Side-chain swaps in a minibinder against an ArnR1-like winged helix protein

The target is an ArnR1-like winged helix-turn-helix domain-containing protein from Nitrososphaerota, or possibly one domain of it: MKTLTDNNKQKSKPYLGIVEYLDFLLEATKKVNPTLRNVATVAKTISKYKYFETKSQLNKKLPKTMQYPTFNFILDYLQKTNMIQLNPDGSIVWIYPTNQKLKKRISQAKSL

The starting binder has 73 residues: DDADYFLSQLEGVIEWSEDDGRHILAIFRKDASEEEISRAVKRGGKYAKKHNADIYVFRDENGNIRGILIELN

This is the structural model for those sequences.
């Protein structure tokens, strides 16, 4: 019987605190460093269309072809900052909350 | 009716509600699988695109997805 308590030493880290996330960014951008314009372009495209079935469909909607390392970095960033949900099958959903009333409602739902 | 069908297709959900015709809230069971959650978020994304609505995924303190909220325009 597998133990119920300790299946994965990395199990609690889909979120980062602000300081830990800044450290992550400093290290990660040593290898791939997208411009803020690149990030804004991808984010704006996803926010406009709300949903893409695949990464390829999203990439085709960008105004310029983007190299996959840069593109994947940006998608990971947008997911870690809770602007998108990137599903395992490659589908992408825009999930950024747009008003305080929505934030408050979400907070109340979490207490359930 | 379209919202009812969308909600009926969600897996792993223990509670849902519709508020003033502008909000749809679905809350996952604690033990909902990653696959169930992923399919639900994908369905929500398609619904939001179809209706030009906004969707939000909310999480617990460990980052686990607890539910989805859709705001209709």
């Amino acid at each position: 019987m597998k133990t119920l308590t300790d299946n994965n030493k990395q199990k609690s880290k889909p979120y980062l605190g602000i300081v830990e996330y800044l450290d992550f960014l400093l290290e990660a951008t040593k290898k791939v460093n997208p411009t803020l314009r690149n990030v804004a372009t991808v984010a704006k495209t996803i926010s406009k269309y709300k949903y893409f079935e695949t990464k390829s469909q999203l990439n085709k909607k960008l105004p310029k072809t983007m190299q996959y390392p840069t593109f994947n970095f940006i998608l990971d960033y947008l997911q870690k900052t809770n602007m998108i949900q990137l599903n395992p099958d490659g589908s992408i959903v825009w999930i950024y909350p747009t008003n305080q009333k929505l934030k408050k409602r979400i907070s109340q739902a979490k207490s359930l | 009716d379209d919202a009812d069908y969308f909600l009926s297709q969600l897996e792993g959900v223990i509670e849902w509600s519709e508020d003033d015709g502008r909000h749809i809230l679905a809350i996952f069971r604690k033990d909902a699988s990653e696959e169930e959650i992923s399919r639900a978020v994908k369905r929500g994304g398609k619904y939001a695109k179809k209706h030009n609505a906004d969707i939000y995924v909310f999480r617990d303190e460990n980052g686990n997805i607890r539910g989805i909220l859709i705001e209709l325009n």

The binder meets the site mainly through its second helix and third strand. The helix lies against target Y51, Q85 and V93, while the strand runs past target V93, I95 and P97 and reaches a target helix bearing L102, R105, I106 and A109. The binder's other strands add contacts to that helix.

All structures here are computed, and every verdict on binding comes from a predicted score for the interface, with nothing measured. Each trial makes its swaps in the current lead, the best design so far, and is compared with it.

1. D19I+I65H alters binder D19, which forms a salt bridge with target R105, and I65, which grazes target Q85. Predicted binding is about the same, and the starting design remains the current lead. In a shifted pose, I19 rests on target A109 and H65 has no stable partner. Binder D20 takes over the bridge to R105, which may cushion the change.

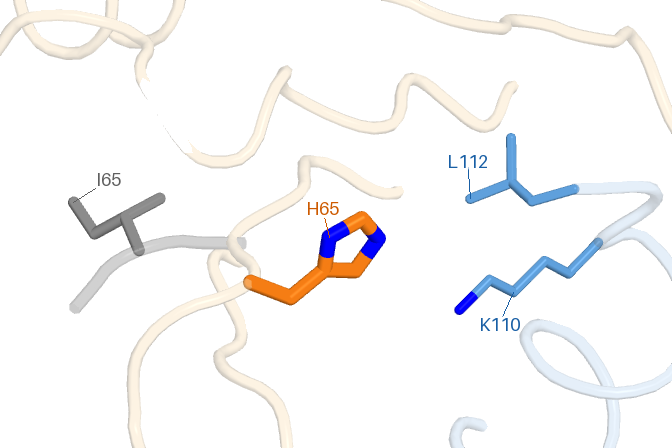
I65H near target K110 and L112, with the old binder laid onto the new pose; in close-ups the old side chain is gray, the new one orange and target residues blue. Each close-up shows one of several predicted models, with close polar atoms joined by dashes; the text counts only contacts that most of the models share.

2. In I37V+K49Q, binder I37 has no lasting target contact, while K49 lies against target Y51 and hydrogen-bonds to its backbone. Predicted affinity is higher, and the variant becomes the current lead. Q49 keeps both interactions and adds a hydrogen bond to the backbone of target Y49. An amide, able to donate and accept, plausibly suits this exposed backbone, though V37 could contribute indirectly.

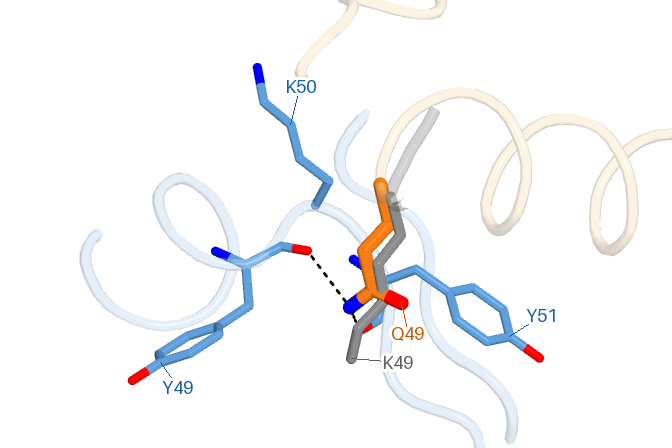
K49Q beside target Y49, K50 and Y51.

3. V41Y+G45M+N52D changes binder V41, seated on target Q85 and V93; G45, which skims target Y51 and V93; and N52, which brushes target K50. The result is a large predicted loss, and the swaps are dropped. The variant cannot be placed reliably on the target. Two bulkier side chains on one helical face may hold the partners apart.

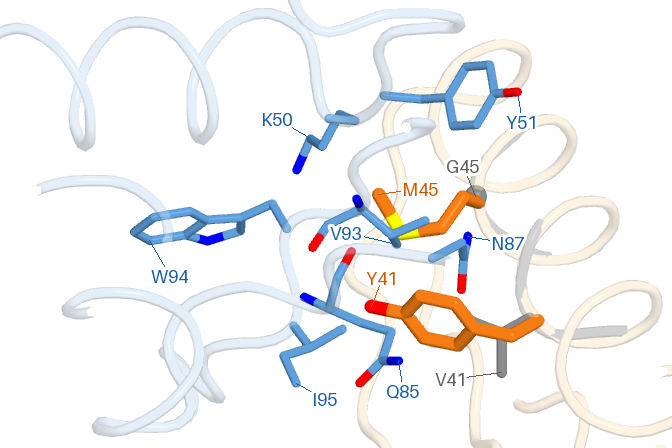
V41Y+G45M laid onto the earlier design's pose, with target Y51, Q85 and V93.

4. K42R+F58Y+L69F replaces binder K42, which touches target Y51 and pairs with target E53 and D89. It also replaces F58, against target I106, A109 and K110, and L69, against target L102, R105 and I106. The score hardly distinguishes the two designs, so the current lead stays. R42 retains the salt bridges and adds a hydrogen bond to Y51, but Y58 and F69 make only glancing contact. Changes in the two patches may offset each other.

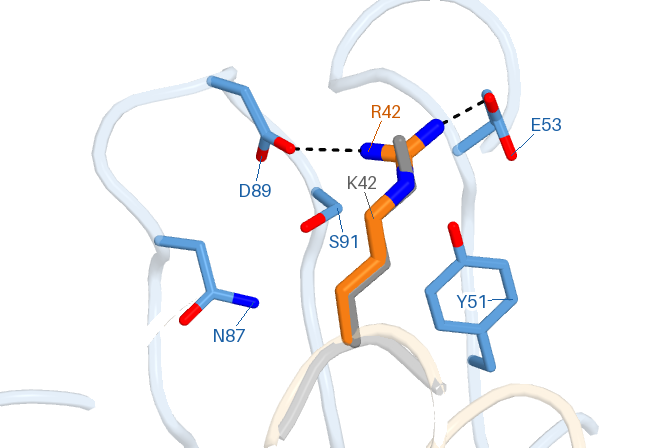
K42R among target Y51, E53, D89 and S91.

5. I55F+I65V involves binder I55, which rests on target V93, and I65, in faint contact with target Q85. Predicted binding is much weaker, and neither swap is kept. No dependable pose emerges. Because position 65 has already tolerated histidine, the likelier cause is a phenyl ring too large for the space beside V93.

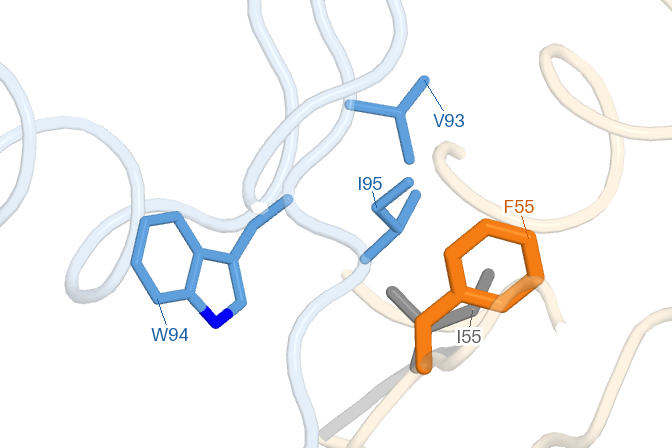
I55F next to target V93, W94 and I95.

6. F58V+R59A+I65A shortens three binder side chains. F58 covers target I106, A109 and K110, R59 hydrogen-bonds to target N82 and Q85, and I65 just reaches Q85. The variant is inferior by the score and is set aside. Its placement is uncertain, but removing both an aromatic surface and a hydrogen-bond donor could loosen this end of the third strand.

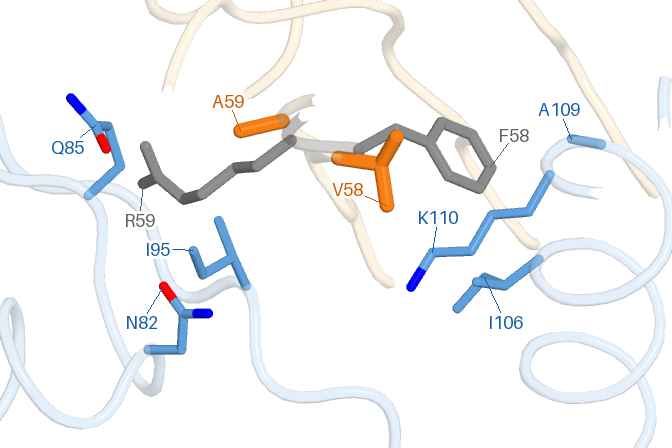
F58V+R59A laid onto the earlier design's pose, with target N82, Q85, I106, A109 and K110.

7. E34D+K42L+E71M changes binder E34, which has no regular target partner; K42, which meets target Y51, E53 and D89; and E71, at the fringe of target K101 and L102. Predicted affinity is lower, leaving the current lead in place. Leucine cannot form the lysine's salt bridges, but without a trustworthy pose the loss cannot be assigned to that or to either other swap.

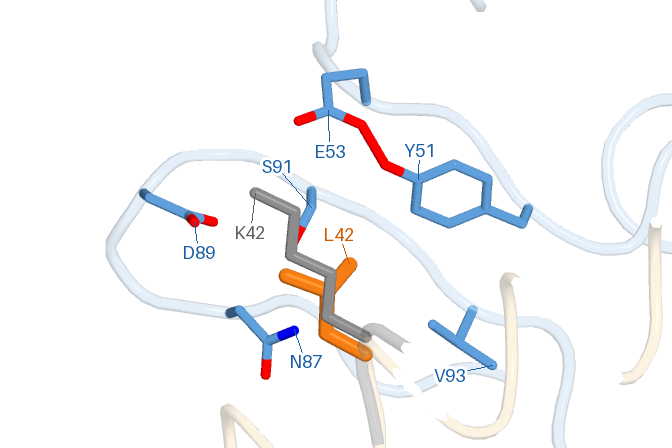
K42L with target Y51, E53, N87 and D89.

8. G45A+I55F acts on two binder residues near target V93: I55 sits against it, and G45 lightly touches both it and target Y51. A large predicted loss follows, and the pair is discarded. The binding geometry is unresolved. F55 has now accompanied two steep declines, which strengthens the case for crowding there, although the added methyl at position 45 may also interfere.

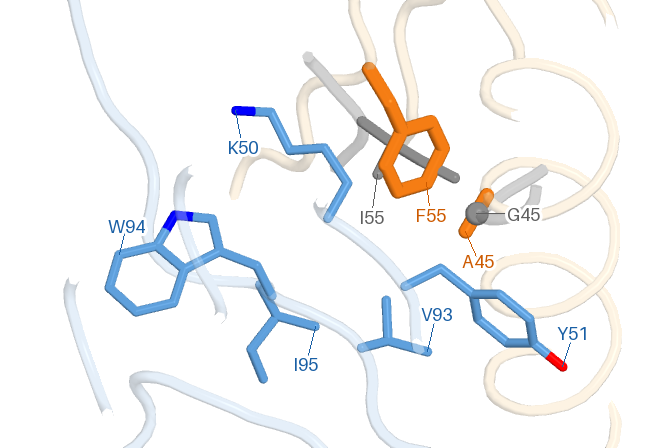
I55F+G45A near target Y51, V93 and I95.

9. E34D+G45P+E71K replaces binder E34, without steady target contact; G45, close to target Y51 and V93; and E71, which grazes target K101 and L102. By the score this design is far inferior, and it is not retained. No pose is well supported. Proline probably disturbs the binder's helix, and K71 may be repelled by target K101 and R105.

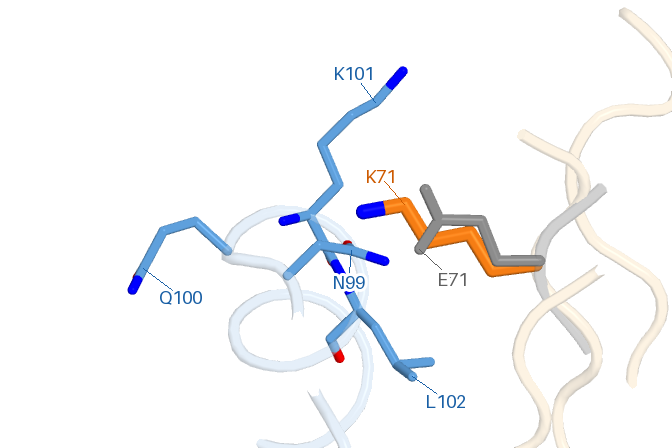
E71K laid onto the earlier design's pose, with target N99, Q100, K101 and L102.

10. In E34Q+K42V+I55V, binder E34 has no stable partner, K42 touches target Y51 and bridges to target E53 and D89, and I55 lies on target V93. Predicted binding is stronger, and all three swaps enter the current lead. V42 nestles against target Y51 and N87, V55 still meets V93, and Q34 stays unengaged. Binder S38 now reaches target P88 and binder N73 bonds to target N99, while binder K46 and A53 lose polar links. Compact side chains may let the surfaces settle together, though no swap is tested alone. The salt bridges at position 42 appear dispensable.

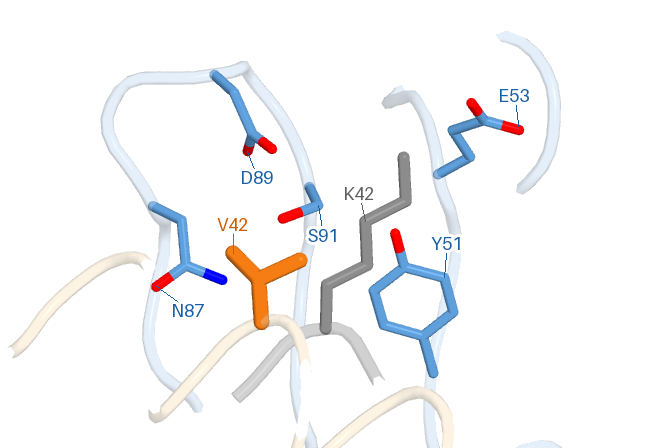
K42V with target Y51, E53, N87 and D89.

11. E11S+V57L changes binder E11, a loop residue with no persistent target contact, and V57, which rests on target I95. There is a predicted gain, and both swaps are carried forward. L57 spans target I95 and Q85, while S11 remains without a partner. The leucine's longer reach is a plausible explanation, even though some other contacts lapse, including that of binder V41 with target V93.

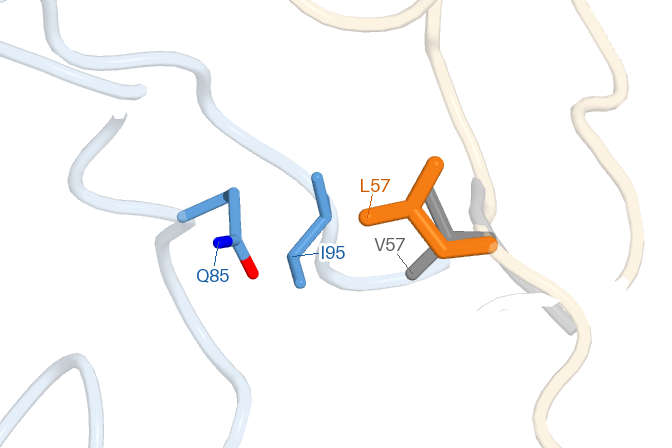
V57L beside target Q85 and I95.

12. A53E+L57Y+E71Q alters binder A53, which brushes target K50, and L57, on target Q85 and I95. Binder E71 by now lies along target K101, L102 and R105 and forms a salt bridge with R105. Predicted affinity is far lower, and the current lead holds. The pose moves: Y57 meets target V93 and I95, binder V55 loses V93, and E53 only skims K50. Q71 keeps L102 alone. The ring may displace the strand while the neutral amide gives up a useful charge pair.

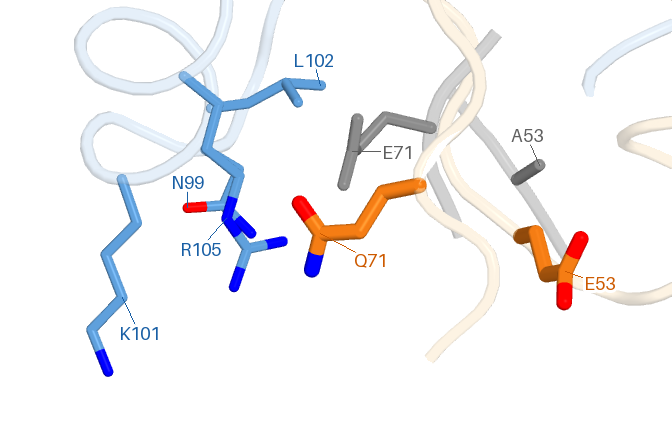
E71Q+A53E, with target N99, K101, L102 and R105.

13. K30E+S33T swaps two binder loop residues, neither in steady contact with the target. Predicted binding is essentially unchanged, and the swaps are not adopted. The binder repositions, with T33 grazing target Q10 and new hydrogen bonds running from binder R59 to target Y15 and from the binder's I65 backbone to Q10. These contacts near the start of the target chain seem to add little.

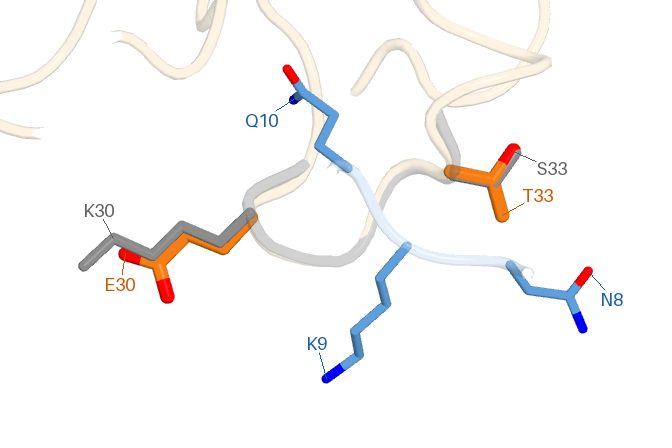
S33T+K30E with target N8, K9 and Q10, the old binder laid onto the new pose.

14. A53P+D54I changes neighbors on the binder's third strand. A53 lightly touches target K50, whereas D54 forms a salt bridge with K50, hydrogen-bonds to target N99 and leans on target L102. The predicted loss is large, and the variant is dropped. In an altered pose, P53 still grazes K50, I54 contacts only target Y96, and binder E71 loses its bridge to target R105. Isoleucine cannot replace the aspartate's polar bonds, and proline may distort the strand; either could account for the decline.

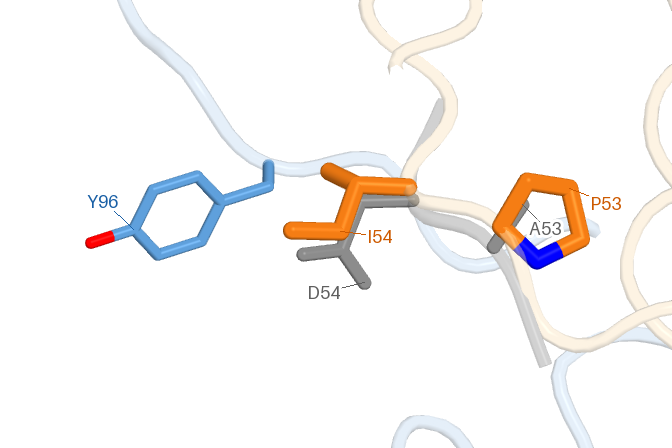
D54I+A53P with target Y96, the old binder laid onto the new pose.

15. S33T+V42K+L72V affects binder S33, which lacks a stable partner; V42, against target Y51 and N87; and L72, just touching target K101. The variant is about level by the score, so nothing is carried forward. K42 recovers its salt bridges to target E53 and D89, T33 meets target N8, and V72 remains marginal. Position 42 apparently accepts lysine as well as valine, which cautions against crediting V42 alone for trial 10.

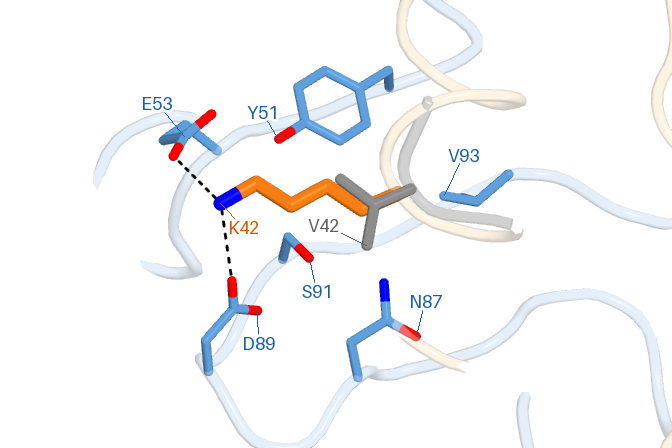
V42K among target Y51, E53, N87 and D89.

16. Q49K+Y56I+N62D replaces binder Q49, which lies on target Y51 and bonds to its backbone; Y56, on target P97 and I106; and the unengaged N62. Predicted affinity barely moves, and the current lead is kept. K49 holds Y51 without the hydrogen bond, I56 contacts target P97, L102 and I106, and D62 brushes target P14 and Y15. Position 56 seems to need nonpolar surface more than a ring, and any cost of losing Q49 is presumably small or compensated.

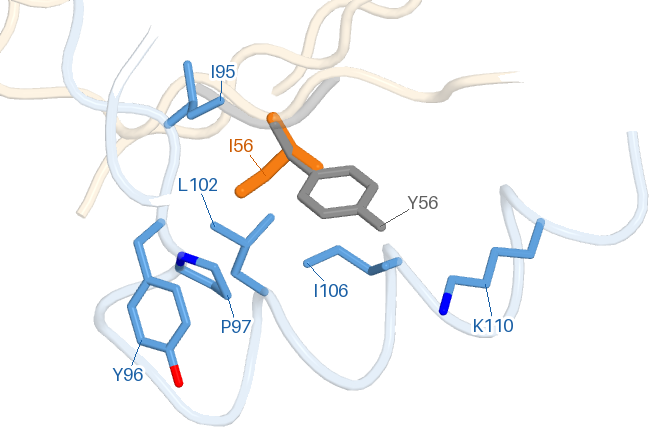
Y56I near target P97, L102 and I106.

17. S38V+I65M+L72Y changes binder S38, which sits on target P88, along with I65 and L72, in slight contact with target Q85 and K101 respectively. Predicted binding is far weaker, and the swaps are left behind. V38 touches target N87 and P88, while M65 and Y72 find no lasting partner. The pose shifts, separating binder D54 from target N99 and L102, and binder Y56 from target I106. Added bulk at 38 might tilt the binder, but the contacts do not identify the responsible swap.

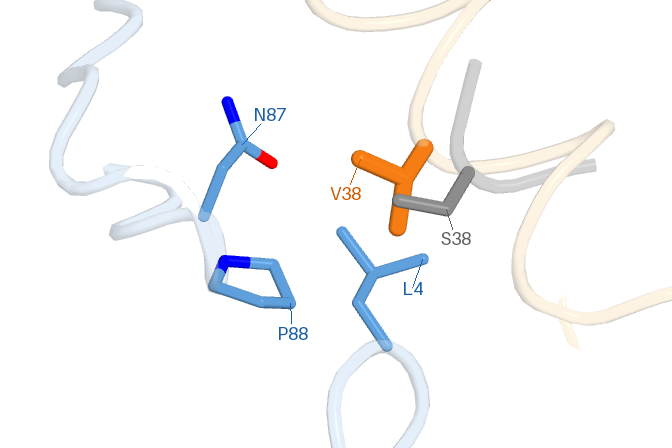
S38V beside target L4, N87 and P88.

The best design is the one from trial 11, which carries E11S+E34Q+I37V+K42V+K49Q+I55V+V57L. It is far superior to the start by the score, and its interface is predicted with confidence.

Final sequence: DDADYFLSQLSGVIEWSEDDGRHILAIFRKDASQEEVSRAVVRGGKYAQKHNADVYLFRDENGNIRGILIELN

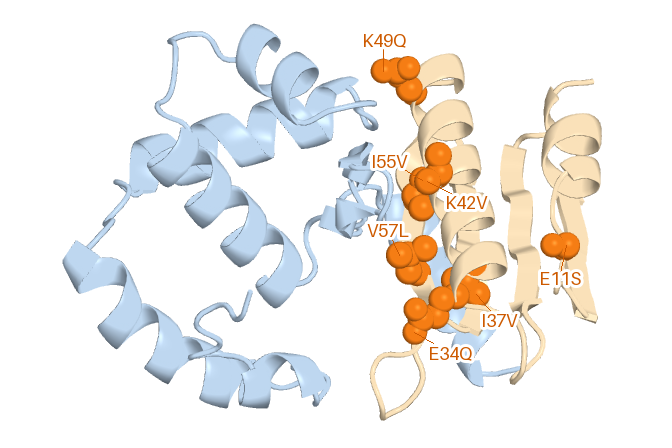
The whole final complex, with the target pale blue, the binder pale orange and side chains that differ from the start as orange spheres.

The predictions favor a binder whose third strand carries closely fitted nonpolar side chains: valine at 55 against target V93 and I95, leucine at 57 across target Q85 and I95, and tyrosine or isoleucine at 56 on target P97 and I106. Binder F58 and L69 cover the target helix around I106, where tyrosine and phenylalanine, respectively, are tolerated alongside K42R.

Around this core, the favored design has acidic residues facing basic ones, with binder D54 paired to target K50 and binder E71 to target R105, while binder R59 donates a hydrogen bond to target Q85. On the binder's second helix, glutamine or lysine at 49 and valine or lysine at 42 suit the surface around target Y51, and S38, V41 and G45 stay compact.

The predictions disfavor variants with aromatic rings at binder positions 41, 55 or 57, added bulk at 38 or 45, proline at 45 or 53, loss of the acid at 54 or 71, or joint trimming of F58 and R59. Each of these comes with other swaps, so the individual warnings are inferences. Extra salt bridges at 42 and added loop contacts bring no clear predicted gain, which suggests that close fit along the central strand matters more.